# Nanobody swaps against a Bro-N domain-containing protein

Target, a Bro-N domain-containing protein: MNELQTFSNSEFGAIRTIMIEEAPWFVGKDVATALGYKDTADAISRHVDIEDKRLVKVGEIPTLKTGNFGAHIINESGLYSLILSSKLPNAKKFKR

Starting nanobody (both chains numbered sequentially): DVQLQESGGGLVQAGGSLRLSCAASGSLSSFLIVGWWRQAPGKEREFVARILLGEITRLADSVKGRFTISIDSAENTLALQMNRLKPEDTAVYYCFAIGRGEYWGQGTQVTVSS

This is the structural model for those sequences.
């Protein structure tokens, strides 16, 4: 069973996380928000490769609330892509 | 802003153990990613281990089963326990933290003699 877990604190907010085949996947909006992107959907569209994201459709994961068009989840590589595309120095080094 | 300071490096015989610590001036649990990279002489920096969201760990294949990464929230330190050390583990080990900013320590030397 793919269980939704939310990791939160006062600094990065809440990030919803799903373990799929023992690898973590993250709700993309939550990660982009934590990194300070103002337009989170645009950030995911522009910076996360197609193989690193997946659209979760309404009801596909019962514990994950989505809009009518679903919600993107991203894998760890996708998370690093958002970090690389932010204005952080040395972010490129974490893509591996 | 956030300052990271490594400690615990040194010279150790092959097969031995060391525990590295990284102290932070800000709360380590507030970062998306905290962890360790290393750089051996003449090589590029190499990923060692990281904790994502304060709980999700990953270690490089070359150190799995020998190294353990943890956060002590009460002490606000990131630790790397290194067991069964090999000469190829010789490197400068860097603590890092990533959130809205990216921060690195100055590194601590680990030397493993055969």
């Amino acid at each position: 069973m793919n269980e939704l877990q939310t990791f939160s604190n006062s600094e990065f907010g809440a990030i919803r996380t799903i373990m799929i085949e023992e690898a973590p996947w993250f709700v993309g909006k939550d990660v982009a928000t934590a990194l300070g992107y103002k337009d989170t959907a645009d950030a995911i569209s522009r910076h996360v490769d197609i193989e690193d994201k997946r659209l979760v459709k309404v009801g596909e994961i019962p514990t994950l609330k989505t809009g009518n068009f679903g919600a993107h989840i991203i894998n760890e590589s996708g998370l690093y892509s958002l970090i690389l595309s932010s204005k952080l120095p040395n972010a490129k080094k974490f893509k591996r | 802003d956030v300052q990271l300071q490594e400690s615990g490096g040194g010279l150790v015989q092959a097969g031995g153990s060391l525990r590295l610590s990284c102290a932070a001036s800000g709360s380590l649990s507030s970062f998306l990613i905290v962890g360790w990279w290393r750089q051996a002489p003449g090589k590029e920096r190499e990923f060692v281990a990281r904790i994502l969201l304060g709980e999700i760990t990953r270690l490089a294949d070359s150190v799995k089963g020998r190294f353990t990464i943890s956060i002590d929230s009460a002490e606000n330190t990131l630790a790397l326990q290194m067991n069964r050390l090999k000469p190829e583990d010789t490197a400068v080990y860097y603590c890092f933290a990533i959130g809205r900013g990216e921060y690195w320590g100055q590194g601590t030397q680990v030397t493993v003699s055969s």

The structures here were computed, and every binding outcome was predicted from them rather than measured.

Mutant 1. Predicted affinity after L53M, G99T and R100Y was lower, so the starting nanobody remained the working design. Its L53, in CDR2, had nestled among the target's F7, F12, I15 and F26, while G99 and R100 in CDR3 had only grazed the target. Methionine may have fitted that hydrophobic cluster less well, but the mutant had no reliable pose, and no single swap could be blamed.

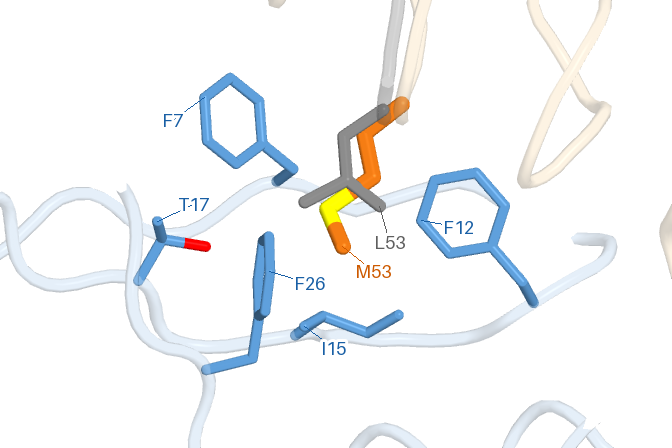
L53M beside target F7, F12, I15 and F26, with the old side chain gray, the new one orange and the target's residues blue. In every panel, a dashed line is a polar contact in that particular model; the text follows the consensus of the predictions, so the two can differ.

Mutant 2. With E55D, the binder was predicted to bind about equally well, and the swap was set aside. Both acids lay against target F7 from CDR2, suggesting that this contact did not need glutamate's extra length. A new hydrogen bond from binder R50 to target Y80 brought no evident benefit.

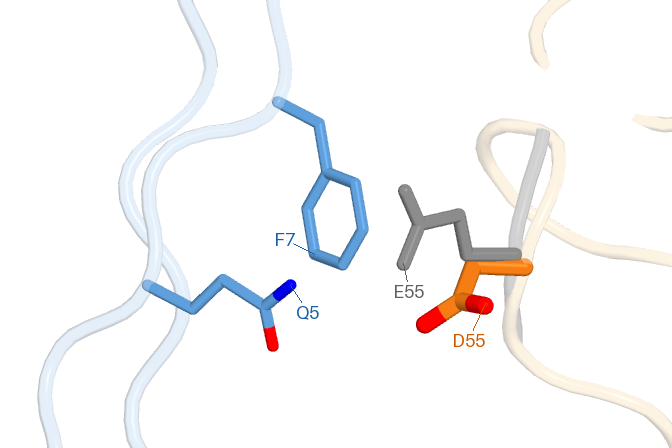
E55D near target Q5 and F7.

Mutant 3. F96Y was likely a wash and was not kept. F96, at the base of CDR3, had rested on target F94, whereas tyrosine only brushed F94 and Y80. That aromatic pairing seemed to matter little.

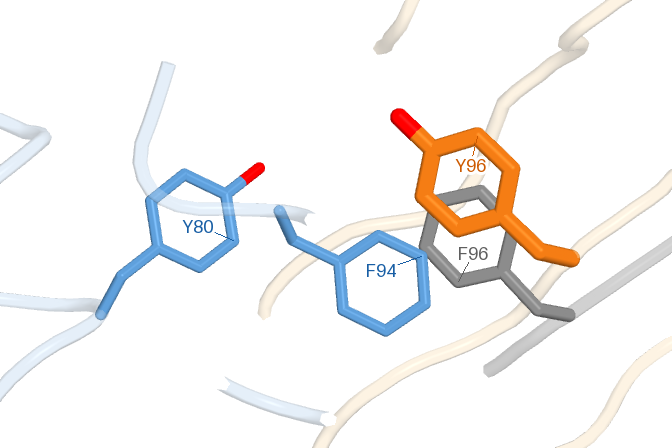
F96Y near target Y80 and F94.

Mutant 4. Computed affinity following S29R was essentially unchanged, and serine stayed. This CDR1 position hydrogen-bonded to target N9 through its backbone both before and after, which probably explained why such a different side chain was tolerated.

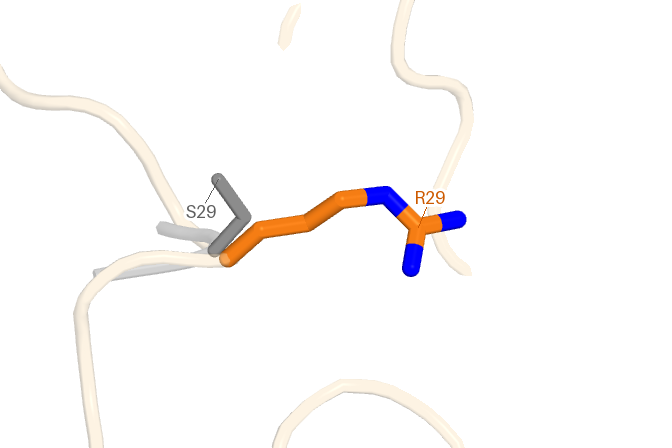
S29R, with no target residue close enough to draw.

Mutant 5. Given S29K, L32M and R58K, the binder was expected to bind about as well, and the working design stood. K29 retained the backbone bond to target N9. In CDR1, M32 held leucine's contacts with target F12 and L35 but not A34, and in CDR2, K58 lost arginine's salt bridge to target E76. That bridge appeared dispensable, unless another swap masked its loss.

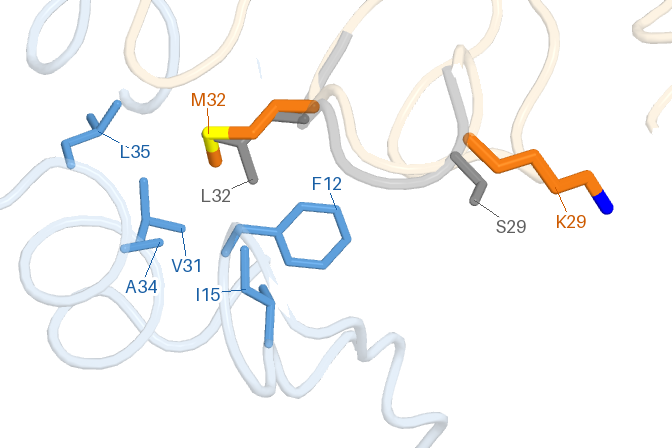
L32M and S29K, with target F12, I15, V31, A34 and L35.

Mutant 6. G101V was predicted to make little difference and was dropped. Valine, like glycine, merely skimmed target L88 from CDR3, so its added bulk found little to cover. Elsewhere, binder R50 gained the hydrogen bond to target Y80, while binder I98 left target I83.

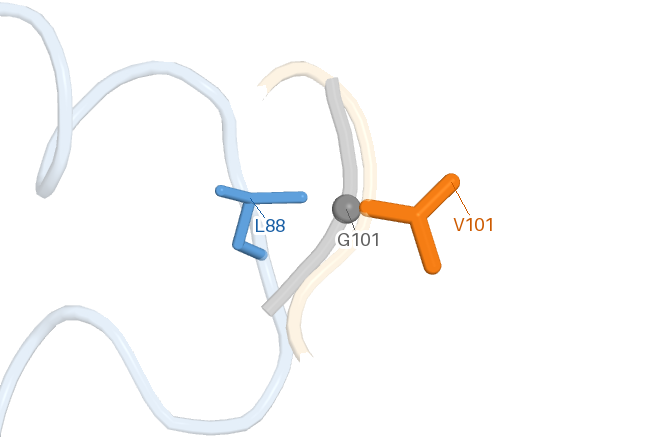
G101V near target L88.

Mutant 7. Modelled affinity after F31K came out about level, so F31 stayed. In CDR1, phenylalanine had scarcely reached target F12, while lysine lay against target E11 and formed a salt bridge with it. Binder S30 and R50 gained hydrogen bonds to target E11 and Y80, but framework W104 lost target F94. Exposed charge pairs compete with water, which may be why this one added so little.

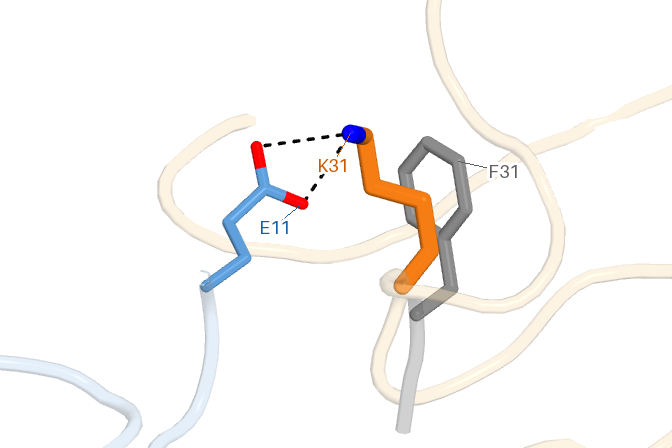
F31K beside target E11.

Mutant 8. With I98V, predicted binding was much the same, and the swap was not adopted. The smaller CDR3 side chain still reached target I83 and F94, so one carbon fewer seemed tolerable. Binder W104 again parted from target F94.

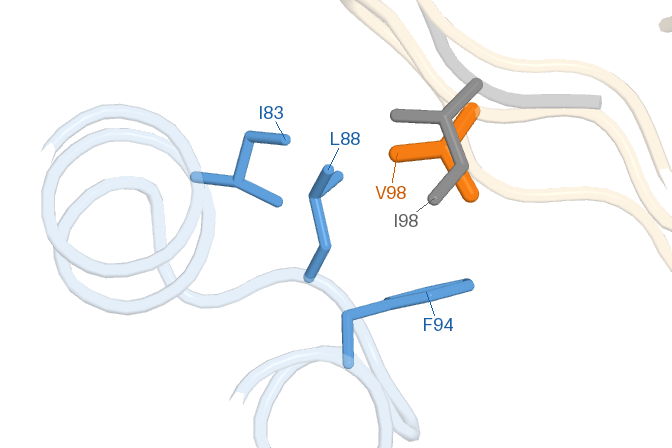
I98V near target I83, L88 and F94.

Mutant 9. S30N, L32V and E55Y together were likely a major setback and were discarded. The original residues had leaned on target E11 (S30), on F12, A34 and L35 (L32), and on F7 (E55). No dependable pose emerged. Valine may have been too short for the hydrophobic patch at position 32, though either companion swap could have contributed.

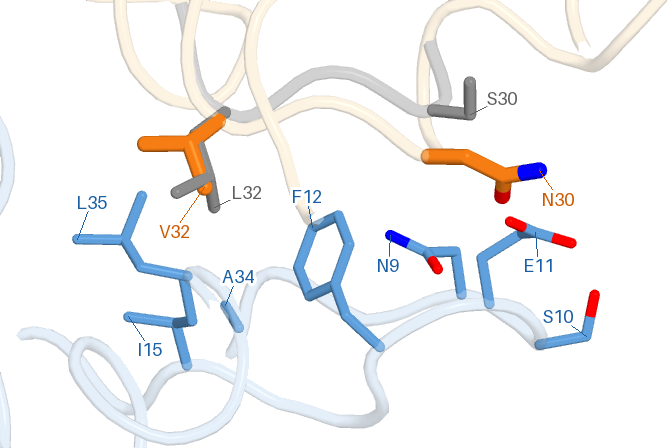
S30N and L32V, with target N9, E11, F12, A34 and L35.

Mutant 10. Predicted affinity following F31L fell, and the working design was retained. No trustworthy pose was found. Since F31 had hardly touched target F12 and lysine had been tolerated there, the contacts did not explain the drop.

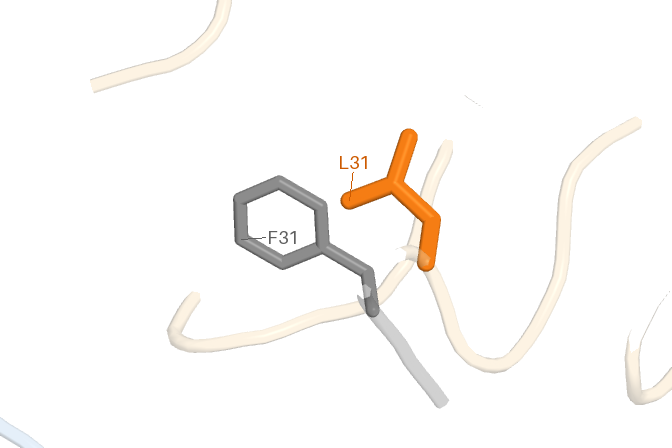
F31L, with no target residue near enough to show.

Mutant 11. With F31I, E55F and E102W, the binder was expected to bind worse, and none was kept. E102 in CDR3 had lain against target P89, N90 and F94 and hydrogen-bonded to the backbone of A91. Tryptophan might have disrupted that arrangement, but the pose was uncertain, and the swaps near target F12 and F7 were also suspects.

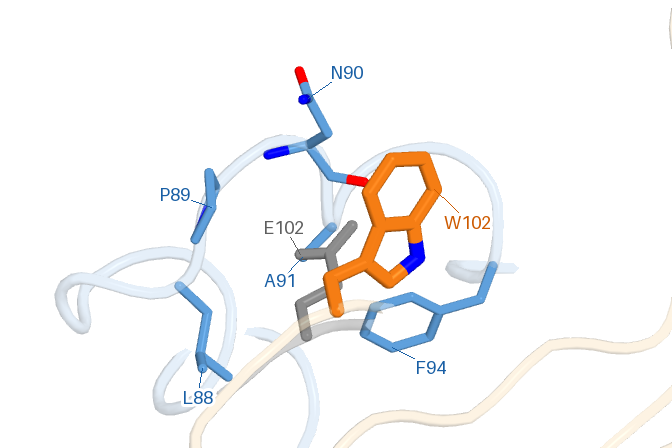
E102W beside target P89, N90, A91 and F94.

Mutant 12. L53I, E55L and G101S were a predicted setback and were left behind. Isoleucine branches closer to the backbone than leucine, which might have spoiled the fit of position 53 among target F7, F12, I15 and F26. Without a reliable pose, that could not be separated from the changes beside target F7 and L88.

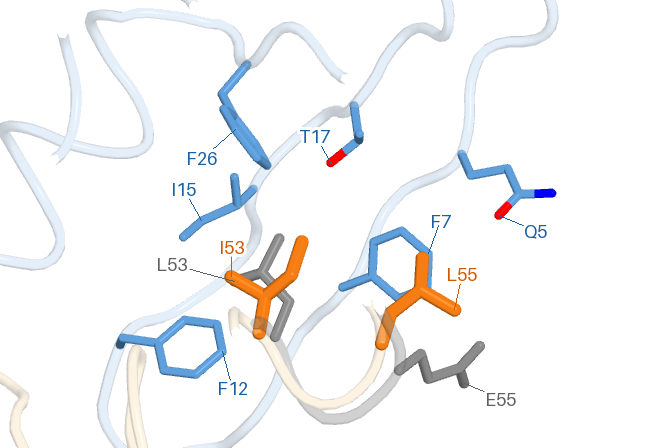
L53I and E55L, with target F7, F12, I15 and F26.

Mutant 13. Computed affinity after I56D, R58S and G99F was lower, so the working design carried on. I56 in CDR2 had covered target F7 and P24, a nonpolar surface poorly suited to aspartate. Serine also removed the charge paired with target E76, and phenylalanine added bulk where glycine had skirted target L35 and L88. The mutant had no settled pose to distinguish these possibilities.

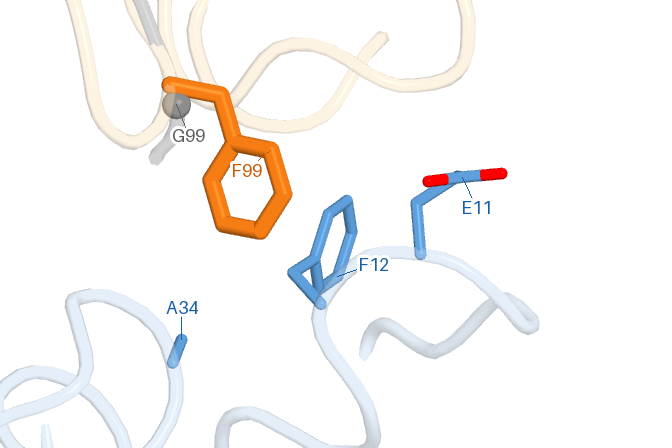
G99F near target E11, F12 and A34.

Mutant 14. With R100S alone, the binder was predicted to bind less well, and arginine stayed. R100 had only lightly touched target E11, T33 through G36, and L88, and the mutant's pose was unreliable. Attraction to the acidic E11 may have mattered more than those faint contacts suggested.

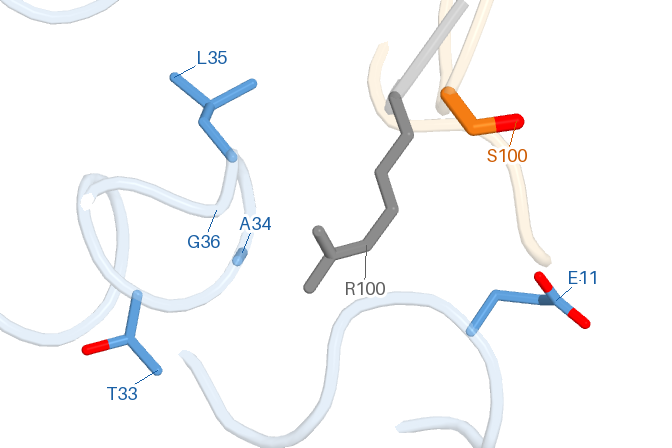
R100S near target E11, T33, A34, L35 and G36.

Mutant 15. F31Y, L32V and L52A were likely a large setback and were rejected. Besides adding a hydroxyl near target F12, they shortened two leucines: L32, which had met target F12, A34 and L35, and L52 in CDR2, which had met F26 and L79. No credible pose remained, plausibly because both hydrophobic patches were underfilled.

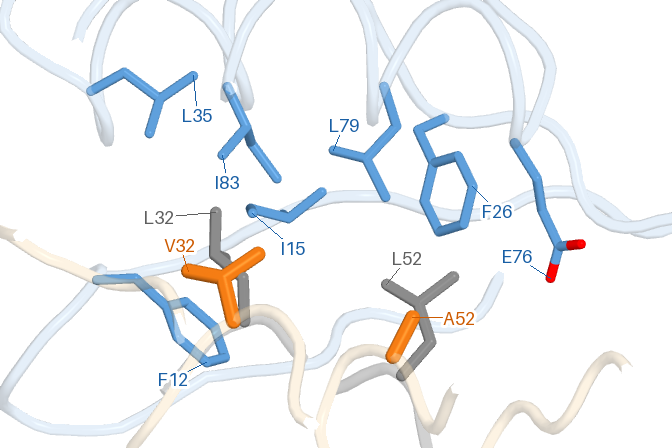
L32V and L52A, with target F12, F26, L35 and L79.

Mutant 16. Predicted affinity following L32R, F96W and I98L was far lower, and the working design was unchanged. Arginine brought a charge to the nonpolar patch around target F12 and L35, while the other swaps reshaped side chains that had touched target F94. Burying a charge is costly, but with three swaps and no firm pose, this was only a candidate explanation.

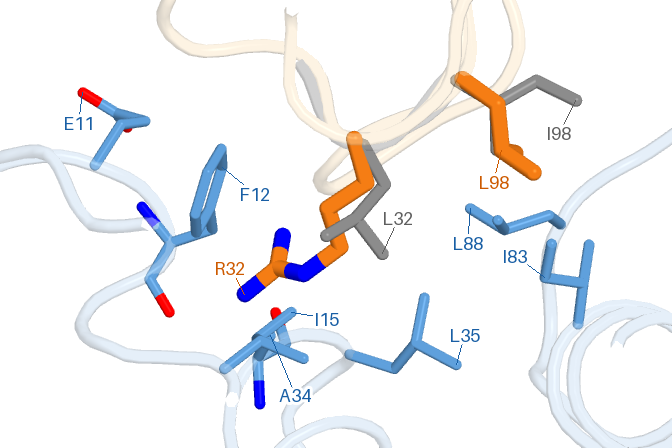
L32R and I98L overlaid on the working design's pose, with target F12, L35 and I83.

Mutant 17. With I98L alone, the binder was predicted to bind better, and this became the working design. Leucine kept target I83 and traded F94 for Y80, suggesting that its shape suited that helix. Binder F31 gained a backbone hydrogen bond to target N9, and R100 a salt bridge to E11, while binder S30, L32 and L53 lost target E11, L35 and F12, respectively. The result pointed to L32R or F96W as the trouble in mutant 16.

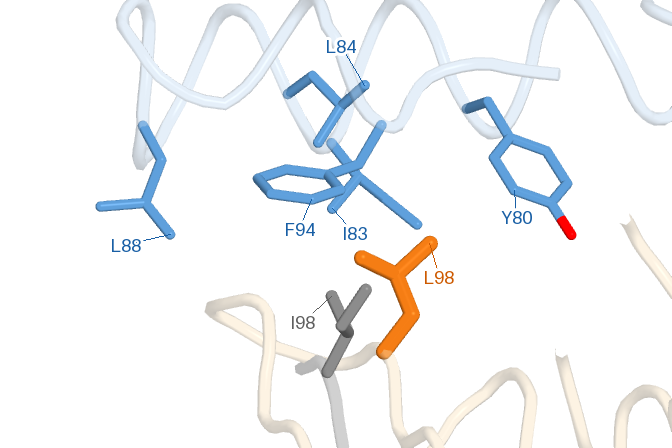
I98L near target Y80, I83, L84 and F94.

Mutant 18. S29L, S30V and E55A, added to I98L, were likely an improvement, and all were carried forward. L29 preserved the backbone bond to target N9, and both L29 and V30 settled against E11, perhaps using its nonpolar stem. A55 still met target F7, now without a charge. Binder L32 and L53 recovered target L35 and F12, and I33 reached L79, although the new bonds from F31 and R100 disappeared. The credit belonged to the set.

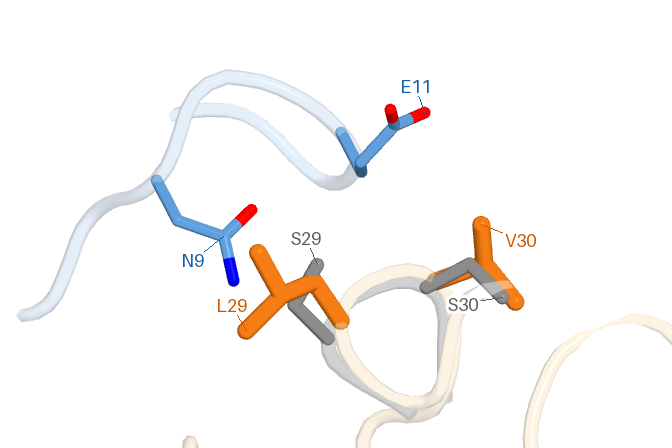
S29L and S30V beside target N9 and E11, with the previous binder laid onto the mutant's pose.

Mutant 19. Predicted affinity after L32W, F96D and G101D was higher, making this the working design. Where leucine had touched target F12, I15 and L35, tryptophan also reached V31, A34, L79 and I83. D96 gave up target F94, and D101 just approached K87. Binder R50 packed against and hydrogen-bonded to target Y80, and I33 moved from target L79 to I83, while L29 lost its packing on target E11 and framework W37 left K93. Fuller occupation of the hydrophobic pocket by W32 was the most plausible cause, though it was never tested alone.

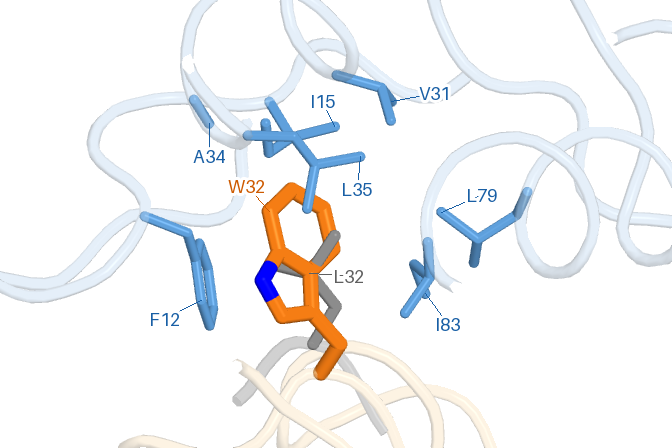
L32W among target F12, I15, V31, A34, L35, L79 and I83.

The best design overall was mutant 19, carrying S29L, S30V, L32W, E55A, F96D, I98L and G101D. It had a confidently modelled interface and was predicted to bind far better than the start.

Final nanobody: DVQLQESGGGLVQAGGSLRLSCAASGSLLVFWIVGWWRQAPGKEREFVARILLGAITRLADSVKGRFTISIDSAENTLALQMNRLKPEDTAVYYCDALGRDEYWGQGTQVTVSS

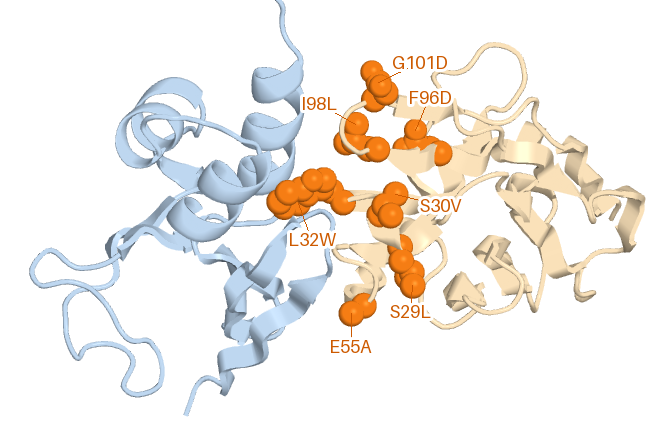
The final complex, with the target pale blue, the binder pale orange and side chains that differ from the start as orange spheres.

For this target, the predictions favored a hydrophobic core built from all three binder loops. Position 32 appeared to want a large nonpolar side chain, with tryptophan spanning the target pocket from F12 to I83. Binder L52, L53 and I56 covered the target's strands around F7 and F26, while I33 and L98 lay on the helix bearing Y80 and I83. Leucine at 98 was the only swap predicted to help on its own.

Around that core, the predictions favored arginine at binder position 100, which was again paired with target E11 in the final model. Binder R50 and R58 both met target E76, though the R58 bridge seemed less essential. Position 29 bonded through its backbone and accepted varied side chains, valine fitted at 30, and position 96 did not need to reach target F94.

The clearest swaps to avoid were F31L and R100S, each predicted to weaken binding alone. Evidence from combined swaps also argued, less firmly, against valine or arginine at 32, shrinking L52, replacing L53, aspartate at 56, and bulky residues at 55 or 99.